Side-chain changes in a minibinder against an archaeal HEPN domain-containing protein

The target, a HEPN domain-containing protein from Archaea: MFRSLTPQEVYDKLATEGSYQEAHLDKDEVKKVLTMTMEDYECGKTVRKMSHPSWRVVFNVHYDVFRELCDQLMRFKKQKVSNHQGLFAFIVLHFEDLALDWDFLEKIRTTRNKNKYEGLDISKQVWQQAELQFDLYISGLKKEIEEKLNS

The starting minibinder: DDEEDDADSIDDPGETPEEKRRRKQRRKYRKIARIIRRGNRYLARNAGADDEFGERVIADLRAQVDAVLAE

In silico complex, binder last:
Amino acid sequence: MFRSLTPQEVYDKLATEGSYQEAHLDKDEVKKVLTMTMEDYECGKTVRKMSHPSWRVVFNVHYDVFRELCDQLMRFKKQKVSNHQGLFAFIVLHFEDLALDWDFLEKIRTTRNKNKYEGLDISKQVWQQAELQFDLYISGLKKEIEEKLNS
Amino acid sequence: DDEEDDADSIDDPGETPEEKRRRKQRRKYRKIARIIRRGNRYLARNAGADDEFGERVIADLRAQVDAVLAE
Repeated sequence: MFRSLTPQEVYDKLATEGSYQEAHLDKDEVKKVLTMTMEDYECGKTVRKMSHPSWRVVFNVHYDVFRELCDQLMRFKKQKVSNHQGLFAFIVLHFEDLALDWDFLEKIRTTRNKNKYEGLDISKQVWQQAELQFDLYISGLKKEIEEKLNS
Repeated sequence: DDEEDDADSIDDPGETPEEKRRRKQRRKYRKIARIIRRGNRYLARNAGADDEFGERVIADLRAQVDAVLAE
């Protein structure tokens, strides 16, 4: 019945609503948050290798790492947004070099929301289908942030 | 379902070396995205296979992704 919005449609809606706000770029703060975020990622990788991990915990840690990296990268455009869909749309549109797949971003966001607000568990199969893209995208975002910190 | 045209494969005469590097990076990531998309479809079609099957598929996909990244 209803189709998913494109990144441009999401951006236009949220921009009209005033959801994108000016934010200050503080590179020292970005470095500190990047370090902590990458420490969280290492913890997530440790948990996912346990014999009987909570795949929900594994998924949510990787989701939070990815989202935080997006937020920090957005700071180089001196903007912020609290809405996750709006954050992901912004990154897709303004950082095309990362080649983030919008359908994947929508899938992980809705998966996290169903777990968080509807109580649906997250299976190993769901994690497996996301694992490589989480790792690829986290690596790409980290590299992009580091390049911008050194420019 | 994949786009047949790849604008990032076309040289731009006015392009700086940095712009060229980013264009090549975009092409590499798009190739990886196609690999992952096909692999995820394969995993979904075989939902219910044992855990070792899923782990083998992921390992193979990761090897393919690493090969593209090394190009």

The site is mostly helical. It includes an acidic patch (target Asp97, Glu144 and Glu147), a nonpolar stretch (Leu98, Leu132 and Leu136), a loop bearing Ala99 and Asp101, and a polar cluster (Lys124, Gln125, Gln128 and Gln129). The binder faces it with two helices.

All structures and binding outcomes here are computed predictions, not assay measurements. Each round alters the parent, meaning the best design so far, and is judged against it.

1. Is changing alanine 44 to lysine, in the binder's first helix, predicted to strengthen or weaken binding? Result: Neither; predicted binding stays about the same. Ala44 only grazes target Gln125 and Gln129, and the longer lysine merely brushes Gln129. Its added reach and positive charge find no firm partner, and the starting design remains the parent.

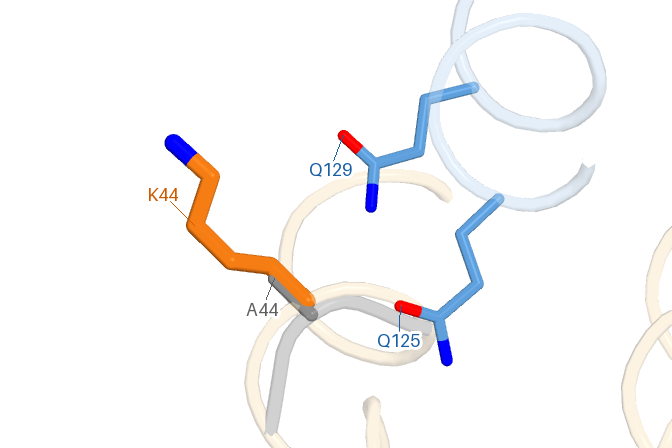
Alanine 44 to lysine, with the old side chain in gray, the new one in orange, and target Gln125 and Gln129 in blue. Here and below, any dashes link polar atoms that lie close in one sampled model; the discussion ignores those that don't recur across predictions.

2. True or false: changing glycine 54 to tryptophan, in the second helix, is predicted to loosen binding. Result: False; predicted binding is far tighter. Glycine, lacking a side chain, hardly reaches target Gln128, whereas tryptophan lies against Gln125, Gln128 and Gln129. Its broad ring probably covers surface that glycine leaves exposed. Elsewhere, the backbone of binder Asn40 gains a hydrogen bond to target Gln129, and binder Leu69 settles against target Leu136. This variant becomes the parent.

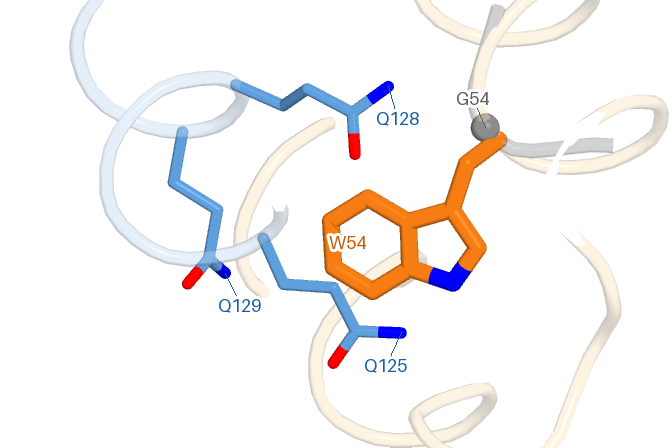
Glycine 54 to tryptophan, with target Gln125, Gln128 and Gln129.

3. True or false: with glutamine 25 to histidine in the first helix and leucine 61 to methionine in the second, predicted binding falls short of the parent's. Result: False; it is expected to be about as good. Histidine keeps glutamine's hydrogen bond to the backbone of target Asp97, and methionine, like leucine, rests on target Leu132. Binder Ala33 picks up target Asp101, while binder Arg21, Tyr29 and Ile32 lose target Glu147, Leu98 and Leu136, respectively. These shifts have little net effect, and the parent stays.

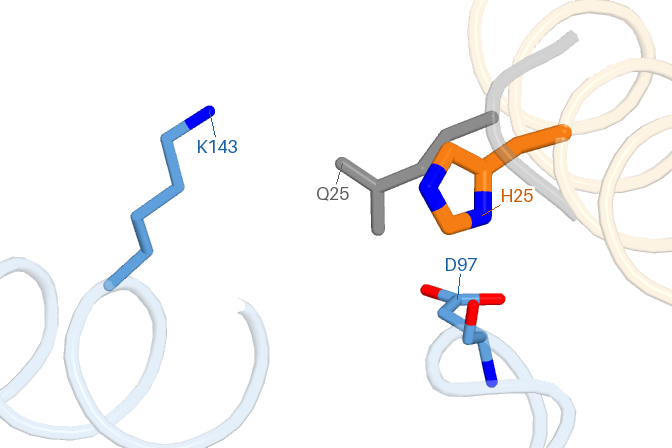
Glutamine 25 to histidine, with target Asp97 and Lys143.

4. Is changing aspartate 51 to glutamate, in the second helix, predicted to strengthen or weaken binding? Result: Neither; the prediction hardly moves. Both acids form a salt bridge with target Lys124, and the longer glutamate also leans against that lysine. With the charge pairing already present, the extra contact seems to add little. Asp51 stays.

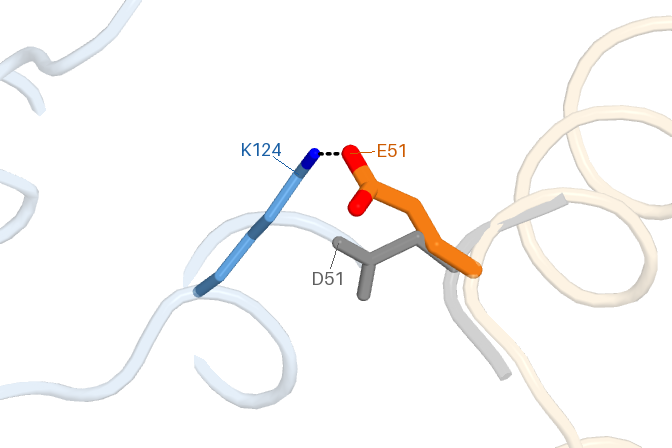
Aspartate 51 to glutamate, with target Lys124.

5. True or false: changing leucine 61 to phenylalanine and arginine 62 to serine, both in the second helix, gives looser predicted binding than the parent's. Result: True; it is predicted to be far looser. Arg62 forms salt bridges with target Glu131 and Asp135. Serine still touches target Leu132 and removes a positive charge near target Arg48, but forfeits those bridges. Phe61 only skims Leu132, where leucine sits firmly, and binder Leu69 leaves target Leu136. The lost bridges are a plausible cause, though neither change is tested alone. Both are dropped.

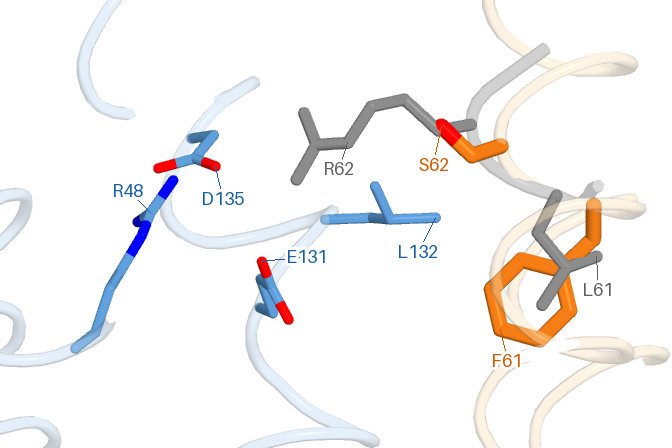
Arginine 62 to serine and leucine 61 to phenylalanine, with target Arg48, Glu131, Leu132 and Asp135.

6. True or false: with tryptophan 54 to arginine, in the second helix, the binder is no longer expected to bind as well as the parent. Result: True; predicted binding is much weaker. Arginine still lies along target Gln125 and Gln128, even hydrogen bonding to Gln128. However, the ring's contact with target Gln129 disappears, as does the bond from binder Asn40's backbone to that residue. This suggests that a slender, flexible chain cannot replace a broad ring here. Trp54 stays.

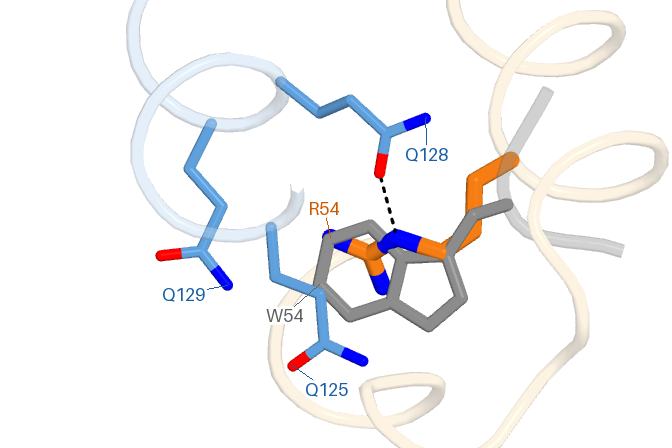
Tryptophan 54 to arginine, with target Gln125, Gln128 and Gln129.

7. Are isoleucine 36 to threonine and arginine 37 to lysine, together in the first helix, predicted to strengthen or weaken binding? Result: They are predicted to weaken it. Threonine keeps isoleucine's contacts with target Leu132 and Gln133 but offers less nonpolar surface, while lysine moves the salt bridge from target Asp101 to Asp103. Binder Gln25, Tyr29 and Leu69 also lose their respective holds on target Asp97, Ala99 and Leu136. Either change could be responsible, and neither is kept.

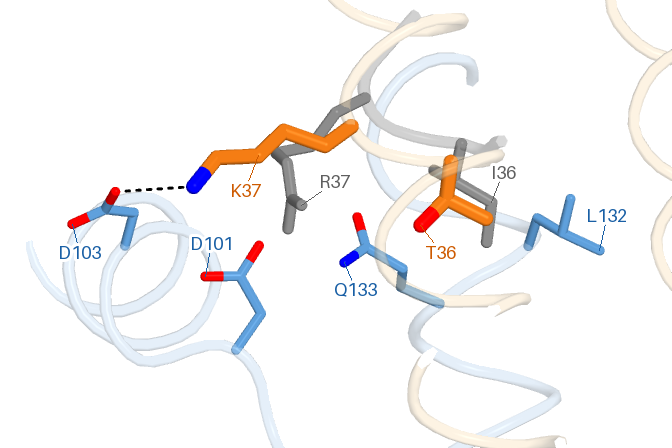
Isoleucine 36 to threonine and arginine 37 to lysine, with target Asp101, Asp103, Leu132 and Gln133.

8. True or false: with alanine 44 to aspartate in the first helix and glutamate 55 to aspartate in the second, modelled binding is less tight than the parent's. Result: False; it is predicted to be tighter. Asp44 hydrogen bonds to target Gln129, which alanine scarcely meets. Asp55 retains the salt bridge with target Lys124 and adds a hydrogen bond to Gln128, although binder Asp51 loses its own bridge to Lys124. Carboxylates are good partners for glutamine amides, so either change or both may help. The pair enters the parent.

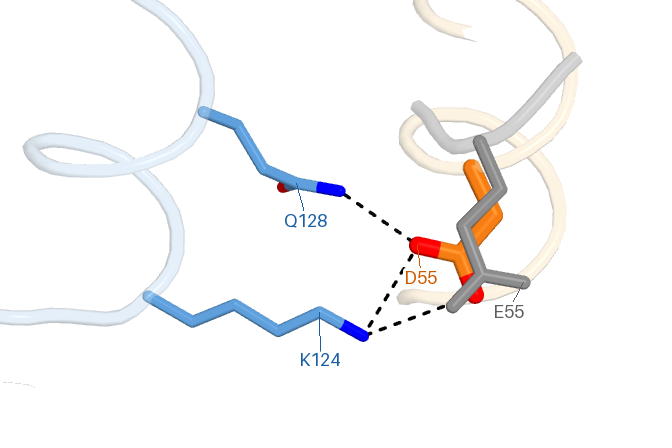
Glutamate 55 to aspartate, with target Lys124 and Gln128.

9. True or false: with leucine 61 to arginine, in the second helix, predicted binding no longer matches the parent's. Result: False; it is expected to hold about level. In this parent, Leu61 has only a glancing contact with target Leu132. Arginine lies against that leucine and hydrogen bonds to the backbones of target Gln128 and Gln129. The contacts do not explain why no gain follows. Leu61 stays.

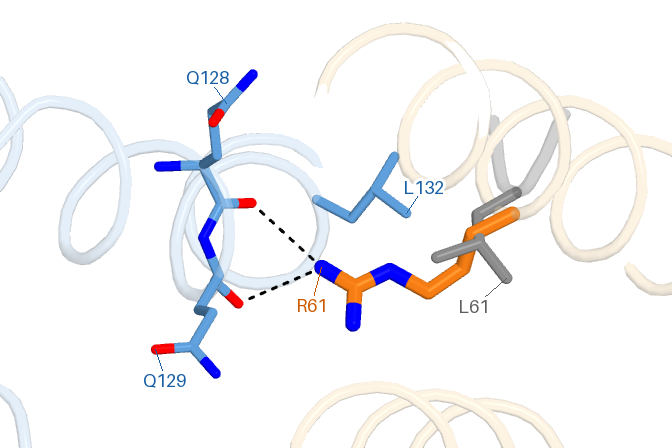
Leucine 61 to arginine, with target Gln128, Gln129 and Leu132.

10. Are aspartate 55 to histidine and leucine 69 to arginine, both in the second helix, predicted to strengthen or weaken binding? Result: Together they weaken predicted binding. Histidine makes no lasting target contact, giving up aspartate's salt bridge with Lys124 and hydrogen bond to Gln128. Arg69 rests on target Leu136 as leucine does. The loss at position 55 looks the likelier cause, but placing a charge against a leucine may also cost something. The parent is unchanged.

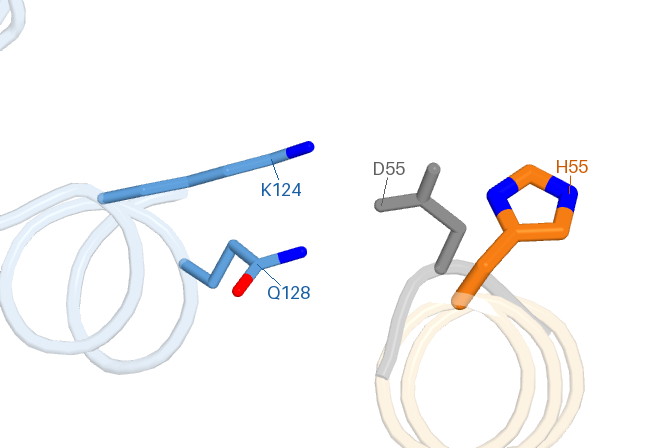
Aspartate 55 to histidine, with target Lys124 and Gln128.

11. True or false: changing alanine 33 to asparagine, in the first helix, is predicted to make binding less tight. Result: False; predicted binding tightens. Alanine has no consistent partner on the target, whereas asparagine hydrogen bonds to target Tyr137 and the backbone of Ala99. Its amide can both donate and accept hydrogen bonds, which probably suits this spot between a target loop and helix. Asn33 is carried forward.

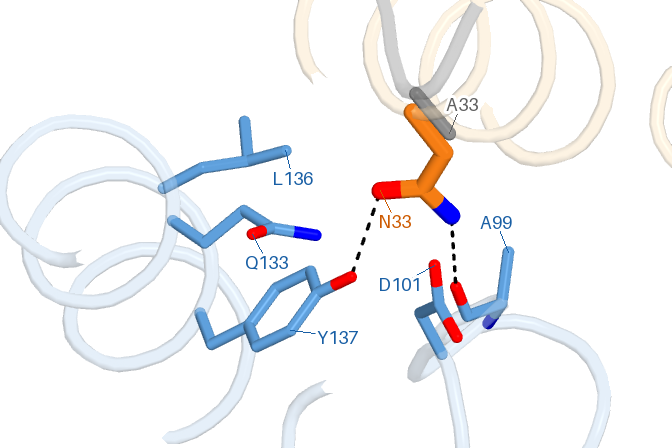
Alanine 33 to asparagine, with target Ala99, Asp101, Gln133, Leu136 and Tyr137.

12. True or false: with arginine 21 to alanine, in the first helix, the binder is expected to bind less well than the parent. Result: False; predicted binding is about equal. Arginine's salt bridge with target Glu147 vanishes, and alanine supplies nothing in its place. The bridge may be dispensable because binder Arg22 also pairs with Glu147. The parent keeps Arg21.

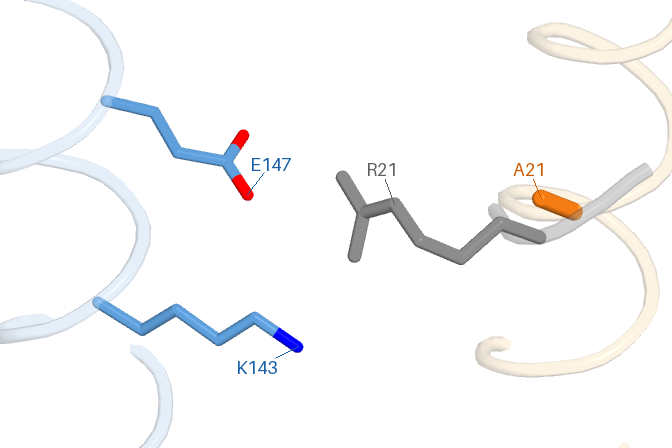
Arginine 21 to alanine, with target Lys143 and Glu147.

13. Is changing alanine 47 to asparagine, in the loop between the binder's helices, predicted to strengthen or weaken binding? Result: Neither; computed binding is much the same. Both residues hydrogen bond to target Gln125 through their own backbone, which probably explains why the side chain makes so little difference. Ala47 stays.

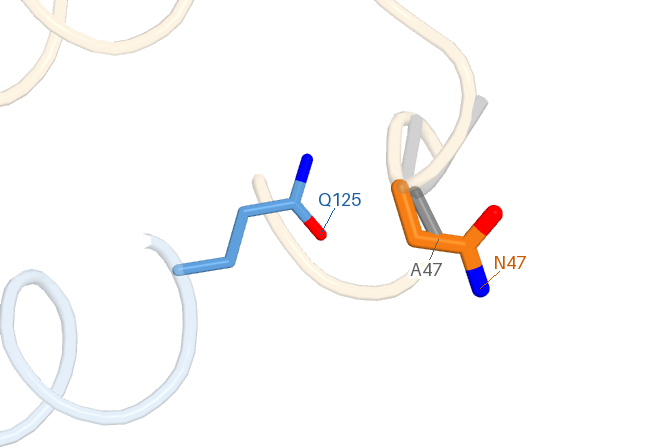
Alanine 47 to asparagine, with target Gln125.

14. True or false: changing arginine 21 to lysine and asparagine 40 to histidine, both in the first helix, loosens predicted binding. Result: False; the predictions are roughly equal. Lysine, though also positive, does not sustain the bridge to target Glu147. Histidine reproduces asparagine's packing and backbone-mediated hydrogen bonds with target Gln129, and binder Leu61 closes on target Leu132. The missing bridge again seems unimportant, as in round 12. Neither change is kept.

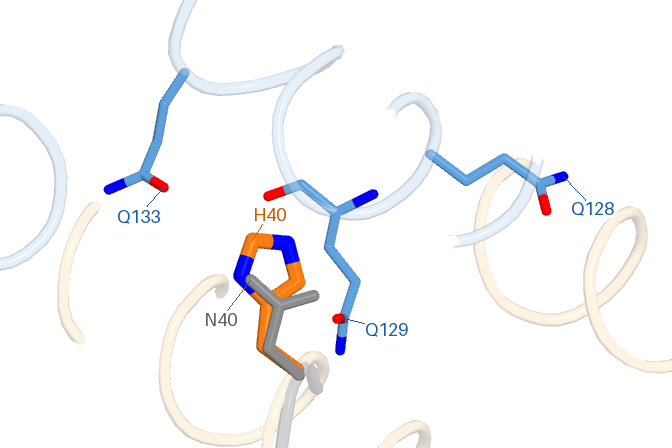
Asparagine 40 to histidine, with target Gln128, Gln129 and Gln133.

15. True or false: with tyrosine 29 to phenylalanine and arginine 37 to lysine, both in the first helix, predicted binding drops below the parent's. Result: False; it is modelled as about the same. Phenylalanine keeps tyrosine's contacts with target Leu98 and Leu136 and adds Gly140, so the hydroxyl appears unnecessary. Lysine retains arginine's bridge to target Asp101 and also reaches Asp103. This casts suspicion on Thr36 in round 7, although Lys37 loses Asp101 in that variant. The parent stands.

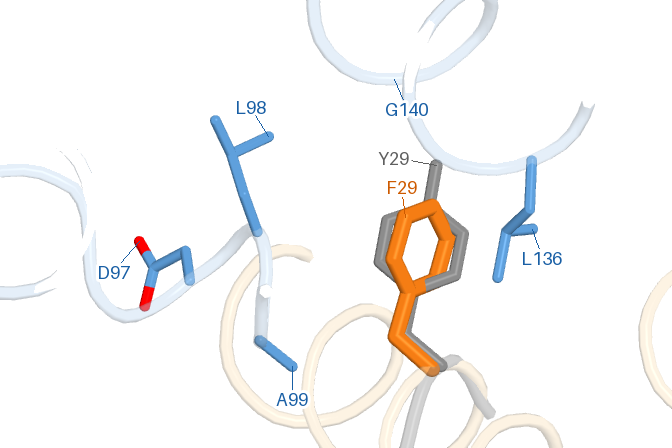
Tyrosine 29 to phenylalanine, with target Asp97, Leu98, Ala99, Leu136 and Gly140.

16. Is changing isoleucine 58 to valine, in the second helix, predicted to strengthen or weaken binding? Result: Neither; expected binding is little altered. Both branched, nonpolar side chains sit against target Gln128, so isoleucine's extra carbon seems to contribute little. Ile58 stays.

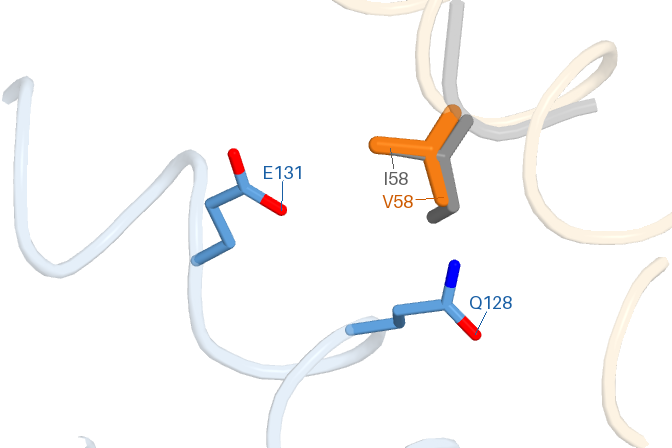
Isoleucine 58 to valine, with target Gln128 and Glu131.

17. True or false: changing glutamine 25 to aspartate and tyrosine 29 to isoleucine, both in the first helix, is predicted to loosen binding. Result: False; predicted binding roughly matches the parent's. Gln25 has no stable target contact in this parent, and aspartate gains none. Isoleucine stays on target Leu136 while trading Leu98 for Ala99, suggesting that nonpolar bulk can serve here without a ring. Neither change is adopted.

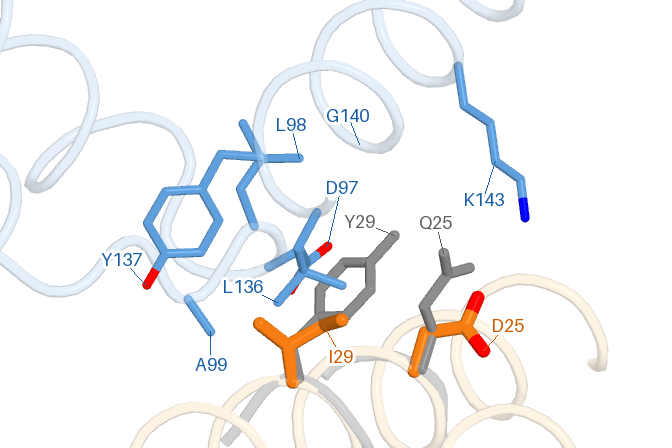
Tyrosine 29 to isoleucine and glutamine 25 to aspartate, with target residues including Asp97, Leu98, Ala99 and Leu136.

The best design overall comes from round 11 and is predicted to bind far better than the start. It combines glycine 54 to tryptophan, alanine 44 to aspartate, glutamate 55 to aspartate and alanine 33 to asparagine.

Its sequence: DDEEDDADSIDDPGETPEEKRRRKQRRKYRKINRIIRRGNRYLDRNAGADDEFWDRVIADLRAQVDAVLAE

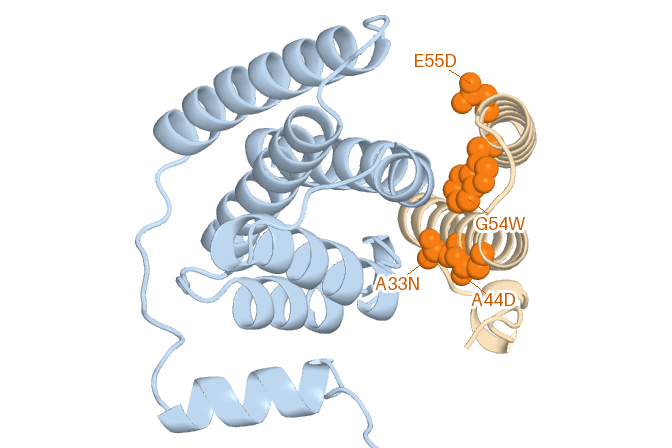
The final complex, with the target in pale blue, the binder in pale orange, and side chains that differ from the start as orange spheres.

At the target's polar cluster, the predictions favor a broad ring supported by hydrogen bonds. Tryptophan at binder position 54 covers target Gln125, Gln128 and Gln129 and fares far better than glycine or arginine. Aspartates at binder positions 44 and 55 are favored as a pair, engaging target Gln129, Gln128 and Lys124. Beside the target's loop, asparagine at binder position 33 is preferred to alanine, probably because it links target Ala99 and Tyr137.

The favored design also sets the nonpolar surfaces of binder Tyr29, Ile32, Ile36 and Leu69 against the target's leucines. Binder Arg62 pairs with target Glu131 and Asp135, and binder Arg37 with target Asp101. Binder Arg22 and Arg26 face the acidic patch, although they, like Ile32, are never varied. Binder positions 21, 25, 29, 40, 47, 51 and 58 tolerate the substitutions tried, and position 61 accepts methionine or arginine.

The predictions argue against giving up Trp54, and against three paired changes whose members cannot be blamed separately: Phe61 with Ser62, Thr36 with Lys37, and His55 with Arg69. The cautious choice is to keep the ring at binder position 54, an acid at 55, arginine at 62 and a nonpolar side chain at 36.